Engineer: This site mixes greasy valines, a methionine and tyrosines with charged lysines and a glutamate, largely on beta strands. How does a minibinder cover the nonpolar surface while accommodating the charges? The target is the single-stranded DNA-binding protein of Negativicoccus succinicivorans.

Target sequence: MNEVTLVGAIDGEIKAFQGERSTKASFRLVTSRTFNGKEFSDRHNIVLWGDKAQAAADHLTAGDVVMVKGRIGTRKYTKKDGTDAYITEITAYGIYKEVVGTNTNRDEVKVKASGLLKVNDEDIPF

Starting binder: QRYFIDLGGMDDDVAYAGIHILMYRYERDPSYRPYLIRLLEMVARNFPNPDVRRDARRYLEQVR

Folding the sequences together gives this model.
């Protein structure tokens, strides 16, 4: 079993890359916890591929609060100075966000409309 | 004018996303409390999967 679920805010720019075969998007997600009245934060490297990457590039921005579901992995890469390094990334298969009420938003962040959750504004006190 | 992912699906993660995003907001802004409670009540009462309903009731006890 390799499954990660995170809820946090997008930190910094969403980076998008167009390849011959697939779109890649990446961003940092900041999660926080409070211990003894102090806030502690962790940064996570989120990667998406294909249609999900395009949806993220089109519909997500810095400061958005999202739930991410994916798998965690560590890979080796070569830094600009030629030395090897390791990066831990979460490859997301699901990203979920709150959508503020206009008609253009029904399929945002998902490839398909199925599984969308509407909360009727009449049921929420204003 | 707030929307979450549509209840028409079988995707339990949609319900958890709505709950946990509102919990995240409530931790930082107490004015989200009525929205969080209303969502938890709706999920606890109406969501098809009984495990999701049980979890929503547990969260509701924590917030009240």
């Amino acid at each position: 079993m390799n499954e990660v679920t995170l809820v946090g805010a997008i930190d910094g720019e969403i980076k998008a890359f167009q390849g011959e075969r697939s779109t890649k998007a990446s961003f940092r997600l900041v999660t926080s916890r409070t211990f003894n009245g102090k806030e502690f934060s962790d940064r996570h490297n989120i990667v998406l591929w294909g249609d999900k990457a395009q949806a993220a590039a089109d519909h997500l921005t810095a400061g958005d609060v999202v739930m991410v579901k994916g798998r965690i992995g560590t890979r080796k890469y070569t830094k600009k100075d030629g030395t090897d390094a390791y990066i831990t990334e979460i490859t997301a298969y699901g990203i979920y966000k709150e959508v503020v009420g206009t008609n253009t938003n029904r399929d945002e962040v998902k490839v398909k409309a199925s599984g969308l959750l509407k909360v009727n504004d009449e049921d929420i006190p204003f | 004018q707030r929307y979450f992912i549509d209840l028409g699906g079988m995707d339990d993660d949609v319900a958890y996303a709505g709950i946990h995003i509102l919990m995240y907001r409530y931790e930082r802004d107490p004015s989200y409390r009525p929205y969080l409670i209303r969502l938890l009540e709706m999920v606890a009462r109406n969501f098809p999967n009984p495990d999701v309903r049980r979890d929503a009731r547990r969260y509701l006890e924590q917030v009240r």

Analyst: The starting binder lays its first helix across the target's strands, with its own strand alongside. All structures and outcomes here are computed, reflecting a model's rating of the interface rather than measurements.

Engineer: Take A17L, in the binder's first helix. The alanine sits against target M67 and Y96.

Analyst: Predicted affinity decreases sharply, and no reliable pose emerges. Leucine probably needs more room than this spot offers, and the alanine stays.

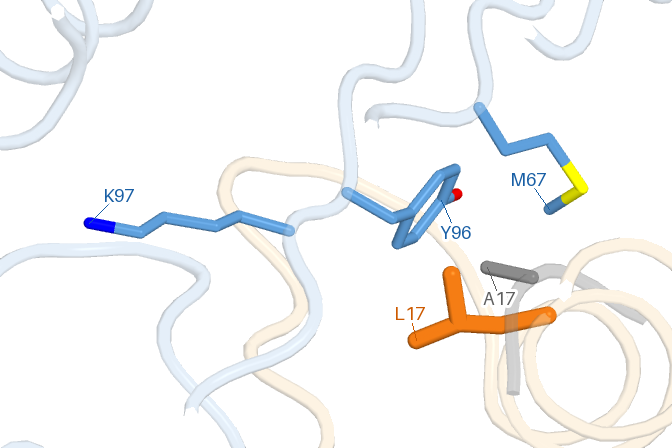
A17L with target M67, Y96 and K97, showing the old side chain in gray, the new in orange and target residues in blue. These views use one predicted model apiece and draw its polar contacts as dashes; the text follows the consensus of the predictions, so the two can differ.

Engineer: What about I5L with V14L? Strand residue I5 has no lasting contact, while helix residue V14 touches target Y96 and L117.

Analyst: The pair is predicted to strengthen binding and is carried forward. The pose shifts, and L5 forms a backbone hydrogen bond with target K97 while touching V99, V109 and L116. L14 adds target G115 and L116. Strand pairing and wider nonpolar contact may both help, but neither mutation is isolated.

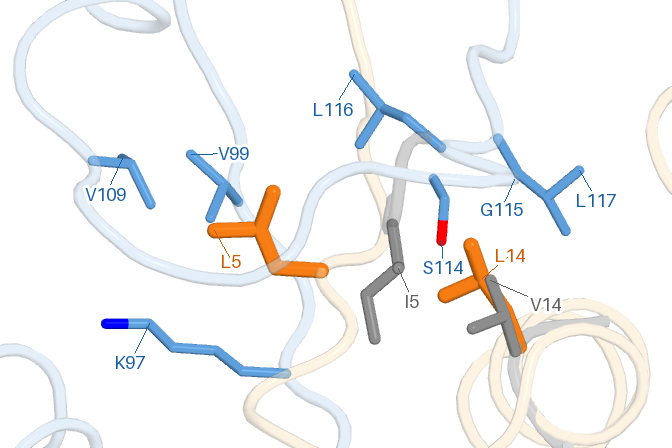
I5L and V14L, with the old binder overlaid on the new pose, near target K97, V99, V109 and L116.

Engineer: And D11L with A15N, in the first helix? D11 grazes target S114, and A15 grazes target L117.

Analyst: That design is inferior by the score and is dropped. L11 only brushes target G115, though N15 rests against target L117 and F126. One possible cost is trading aspartate for a poorly buried leucine.

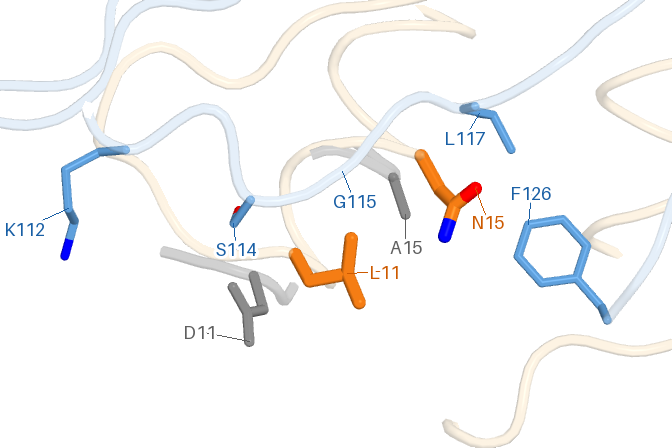
D11L and A15N with target S114, G115, L117 and F126.

Engineer: What does R2L do? This strand arginine forms a salt bridge with target E98, touches V100 and V119, and bonds to the V119 backbone.

Analyst: It is predicted to weaken binding, so arginine stays. Leucine keeps the V100 contact and backbone bond but loses the salt bridge and V119 packing, which plausibly explains the drop in this background.

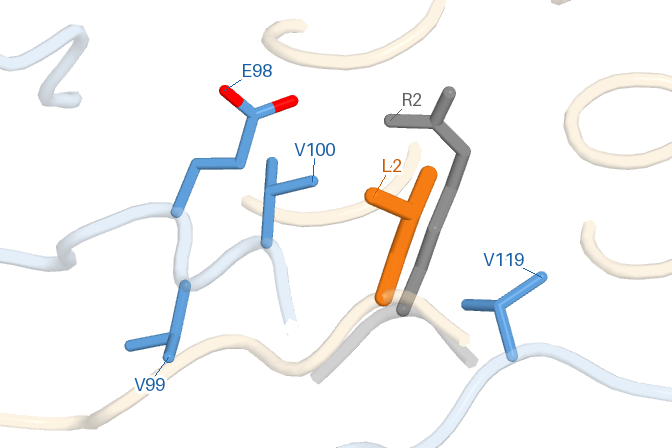
R2L with target E98, V100 and V119.

Engineer: Consider D13K with Y24W, in the first helix. D13 touches target Y96 and forms a salt bridge with K69. Y24 covers target V7, G8 and V65.

Analyst: Predicted affinity decreases greatly, with no dependable pose. Lysine could repel target K69, and tryptophan may fit the tyrosine's patch poorly. Either could be responsible.

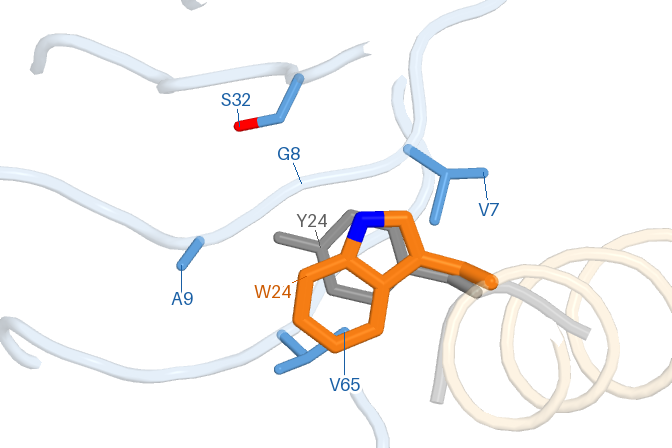
Y24W with target V7, G8 and V65.

Engineer: How about D6N, where the strand's aspartate lies against target Y96?

Analyst: It is far superior by the score and becomes the best design so far. N6 still touches Y96, binder G8 gains a backbone hydrogen bond with target I95, and binder I21 loses target M67. A neutral amide is cheaper to shield from water than a carboxylate, which may let the strands pair further.

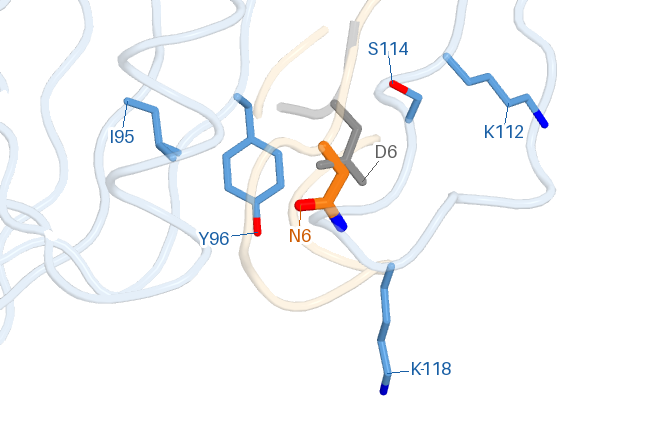
D6N with target I95 and Y96.

Engineer: Next is F4E with L14S. The strand's F4 now contacts target E98, and the helix's L14 contacts target Y96.

Analyst: These are predicted to weaken binding substantially. In a shifted pose, E4 has no stable partner and S14 only skims Y96. Binder D11 gains a salt bridge with target K118, but binder R2 loses its bridge to E98. Charge repulsion and lost nonpolar bulk are both plausible causes.

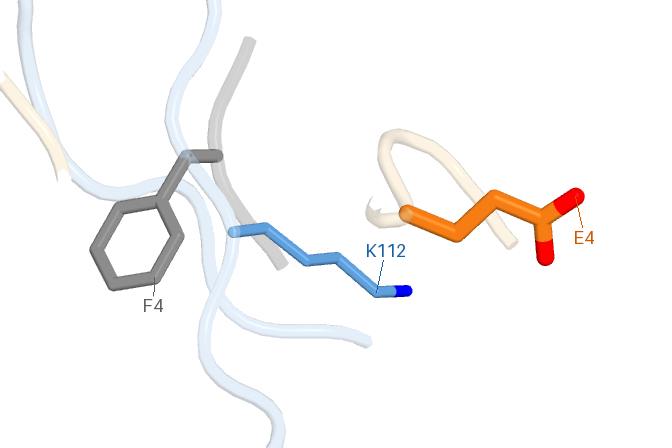
F4E near target K112, with the old binder overlaid on the new pose.

Engineer: What of R2Q with G8K, both in the strand? R2 contacts target E98 and V100, and the glycine bonds to the backbone of target I95.

Analyst: The design is far inferior by the score. Neither new residue holds a contact, the binder moves, and its backbone bonds to target G101 and V99 disappear too. The pairing may depend on glycine's flexibility, though the lost salt bridge could also matter.

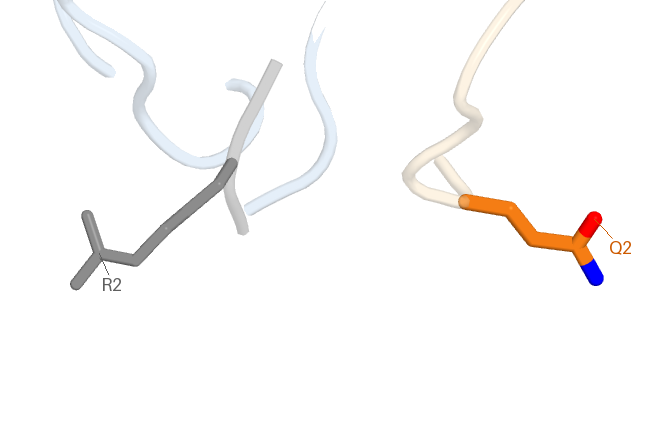
R2Q, with the old binder overlaid on the new pose and no target residue near enough to draw.

Engineer: And F4M with R38V? F4 leans on target E98, while R38, in the second helix, has no persistent contact.

Analyst: Predicted affinity decreases markedly. M4 reaches target K97 and E98, but the pose changes and binder G8 loses its bond to target I95. The rigid ring may help position the strand, or valine may destabilize the helix.

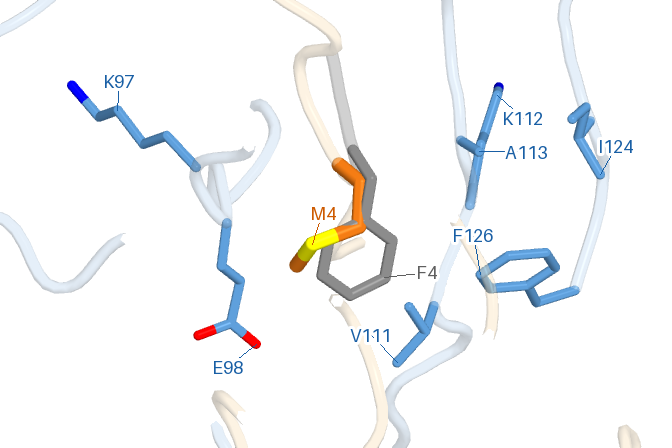
F4M with target K97, E98 and F126.

Engineer: Suppose R2L comes with D11E. R2 has its salt bridge to target E98 and touches V100; D11 has no regular partner.

Analyst: Predicted affinity is essentially unchanged, so neither is adopted. L2 touches target E98 and V100 and bonds to the V119 backbone, while E11 stays free. Binder I21 and N46 gain contacts, perhaps offsetting the loss of the salt bridge and of binder G8's bond to target I95.

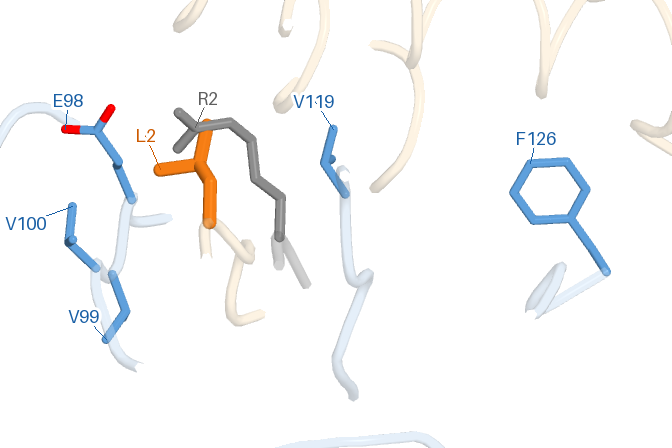
R2L with target E98, V100, V119 and F126.

Engineer: What happens with I21K and Y24G in the first helix? I21 meets target V65, V66 and E98, and Y24 meets target V7, G8 and V65.

Analyst: They are predicted to weaken binding severely, leaving no trustworthy pose. Putting a charge against valines while removing an aromatic ring probably dismantles the nonpolar contact, and glycine may also loosen the helix.

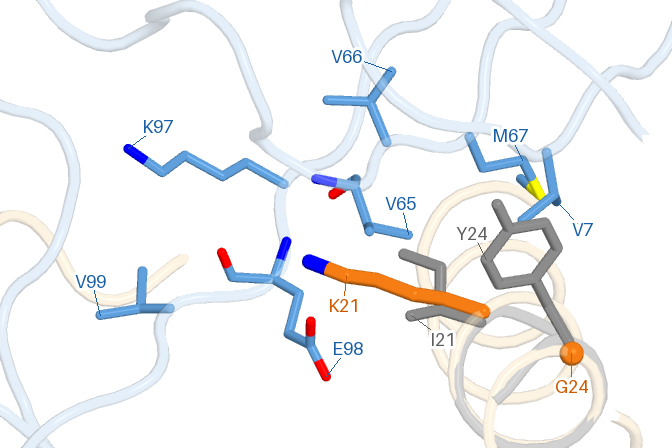
I21K and Y24G, overlaid on the earlier pose, with target V7, V65, V66 and E98.

Engineer: How does R2V with L22M fare? R2 again starts against target E98 and V100, and the first helix's L22 has no sustained contact.

Analyst: It is inferior by the score. V2 touches both target residues and bonds to the backbone of target V119, while M22 stays unengaged. The missing salt bridge may contribute, but similar contacts accompany no change in the R2L and D11E design, so they don't fully explain this.

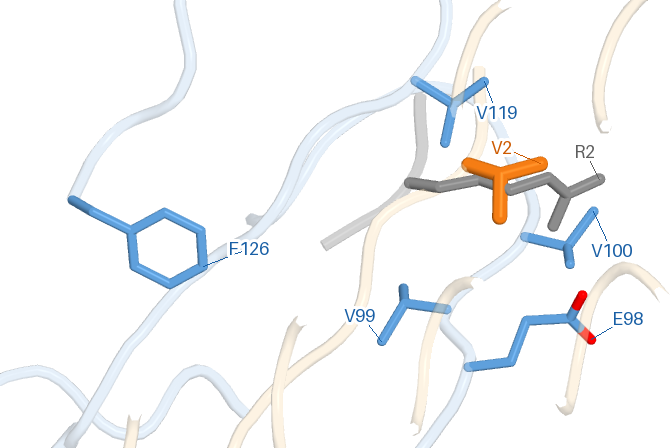
R2V with target E98, V100 and V119.

Engineer: What about G8S in the strand with Y24M in the first helix? Binder G8 bonds to the backbone of target I95, and Y24 covers target V7, G8 and V65.

Analyst: Predicted affinity decreases steeply, and no pose is convincing. Serine may disturb the strand's end, or methionine may fail to replace the flat ring. Neither is carried forward.

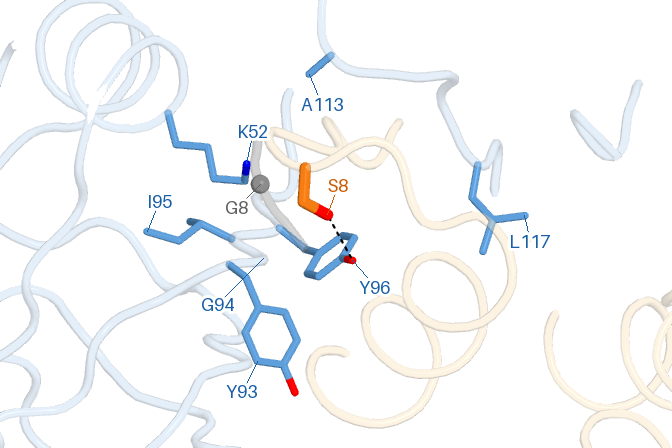
G8S with target G94, I95 and Y96.

Engineer: Then take R2L with M10D. R2 forms its salt bridge with target E98 and touches V100, and loop residue M10 makes a backbone hydrogen bond to target Y96.

Analyst: Predicted affinity increases, making this the best design so far. L2 rests on target E98, D10 keeps the bond to Y96, and binder Y35 gains target D121. Aspartate might stabilize the start of the first helix. R2L alone is unfavorable in an earlier background, so context may matter, but neither mutation is isolated here.

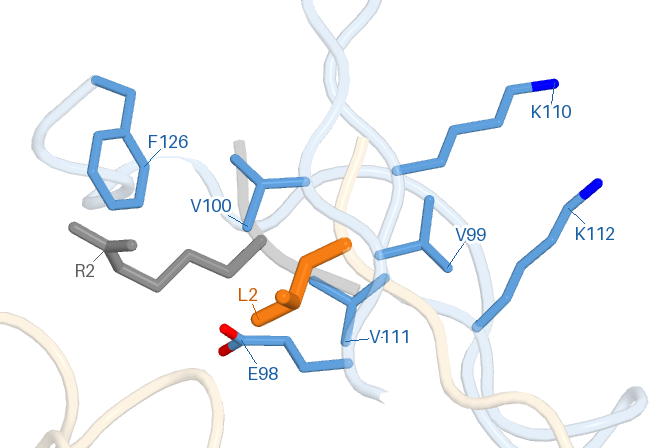
R2L with target E98, V99 and V100.

Engineer: What about I21L with R25K, in the first helix? I21 touches target V65, V66 and E98, and R25 forms a salt bridge with E98.

Analyst: The result is far inferior by the score. K25 keeps the bridge, and L21 touches target V65, V66 and K97. However, the pose shifts, and the binder loses its backbone bond to target G101 and some packing against V99 and H59. Side-chain shape on the helix may govern how the binder's strand sits.

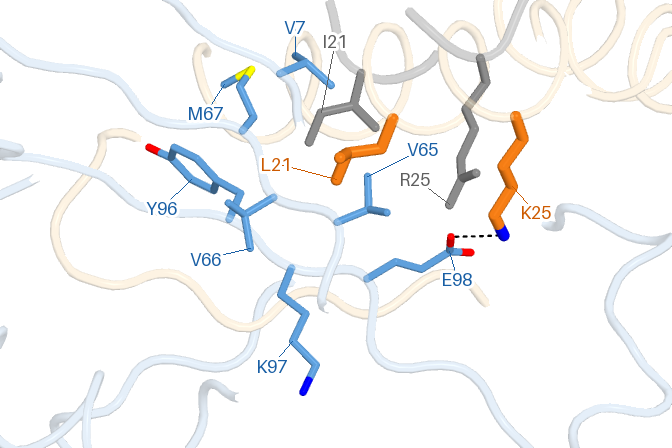
I21L and R25K with target V65, V66, K97 and E98.

Engineer: What does S31W do? This second-helix serine has no steady partner.

Analyst: The design is about level by the score and is not adopted. W31 finds no lasting contact either, and binder Y35 loses target D121. The position probably lies outside the interface.

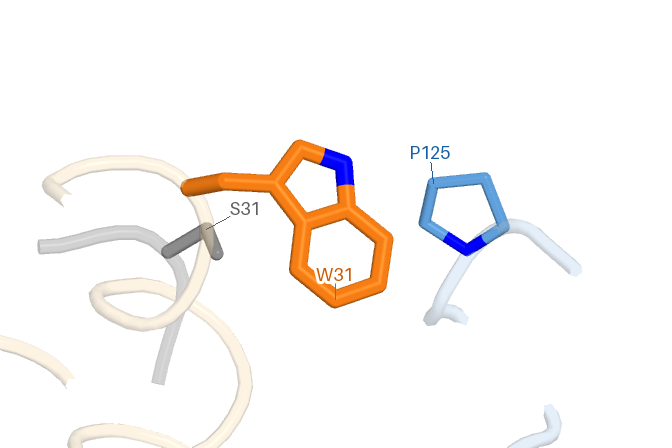
S31W with target P125.

Engineer: And P34Y, in the same helix, where proline also lacks a stable contact?

Analyst: Predicted affinity stays about the same, and proline remains. Y34 just grazes target I124, and binder Y35 again loses D121, suggesting these peripheral contacts matter little.

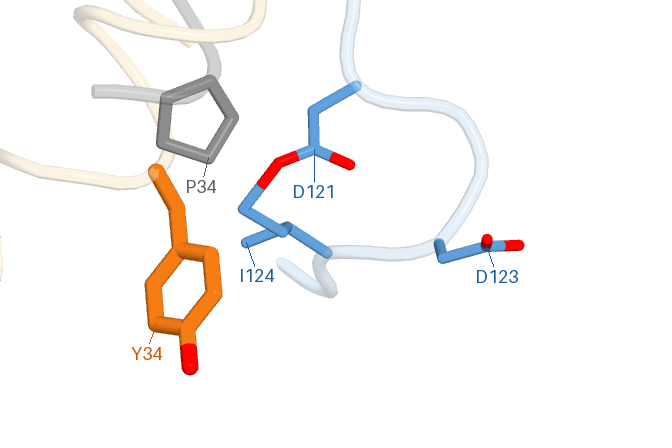
P34Y with target D121, D123 and I124.

Engineer: Which design is best overall?

Analyst: The one carrying R2L, I5L, D6N, M10D and V14L. It is far superior to the start by the score, with a confidently predicted interface.

Final binder: QLYFLNLGGDDDDLAYAGIHILMYRYERDPSYRPYLIRLLEMVARNFPNPDVRRDARRYLEQVR

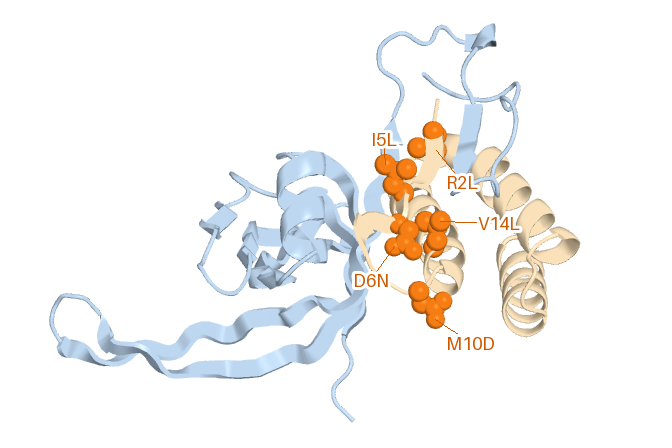
The final complex, with the target in pale blue, the binder in pale orange and side chains changed from the start as orange spheres.

Engineer: So what does this target want from a binder?

Analyst: The predictions favor a binder strand whose backbone pairs with target I95, K97, V99 and G101. Neutral asparagine at binder position 6 is the clearest single gain. The favored strand also has aromatic F4, nonpolar L5 and flexible G8, though that evidence comes from paired mutations. Position 2 appears to depend on context.

On the binder's first helix, again mostly from paired mutations, they favor acidic D13 beside target K69, leucine at 14 against target Y96, and a small residue at 17. Branched I21 and aromatic Y24 cover the target's valine patch, while basic R25 meets target E98. The predictions argue against bulk at 17, charge against the valines, and substitutions that disturb strand pairing, even conservative ones. Aromatic rings at 31 or 34 bring no predicted benefit.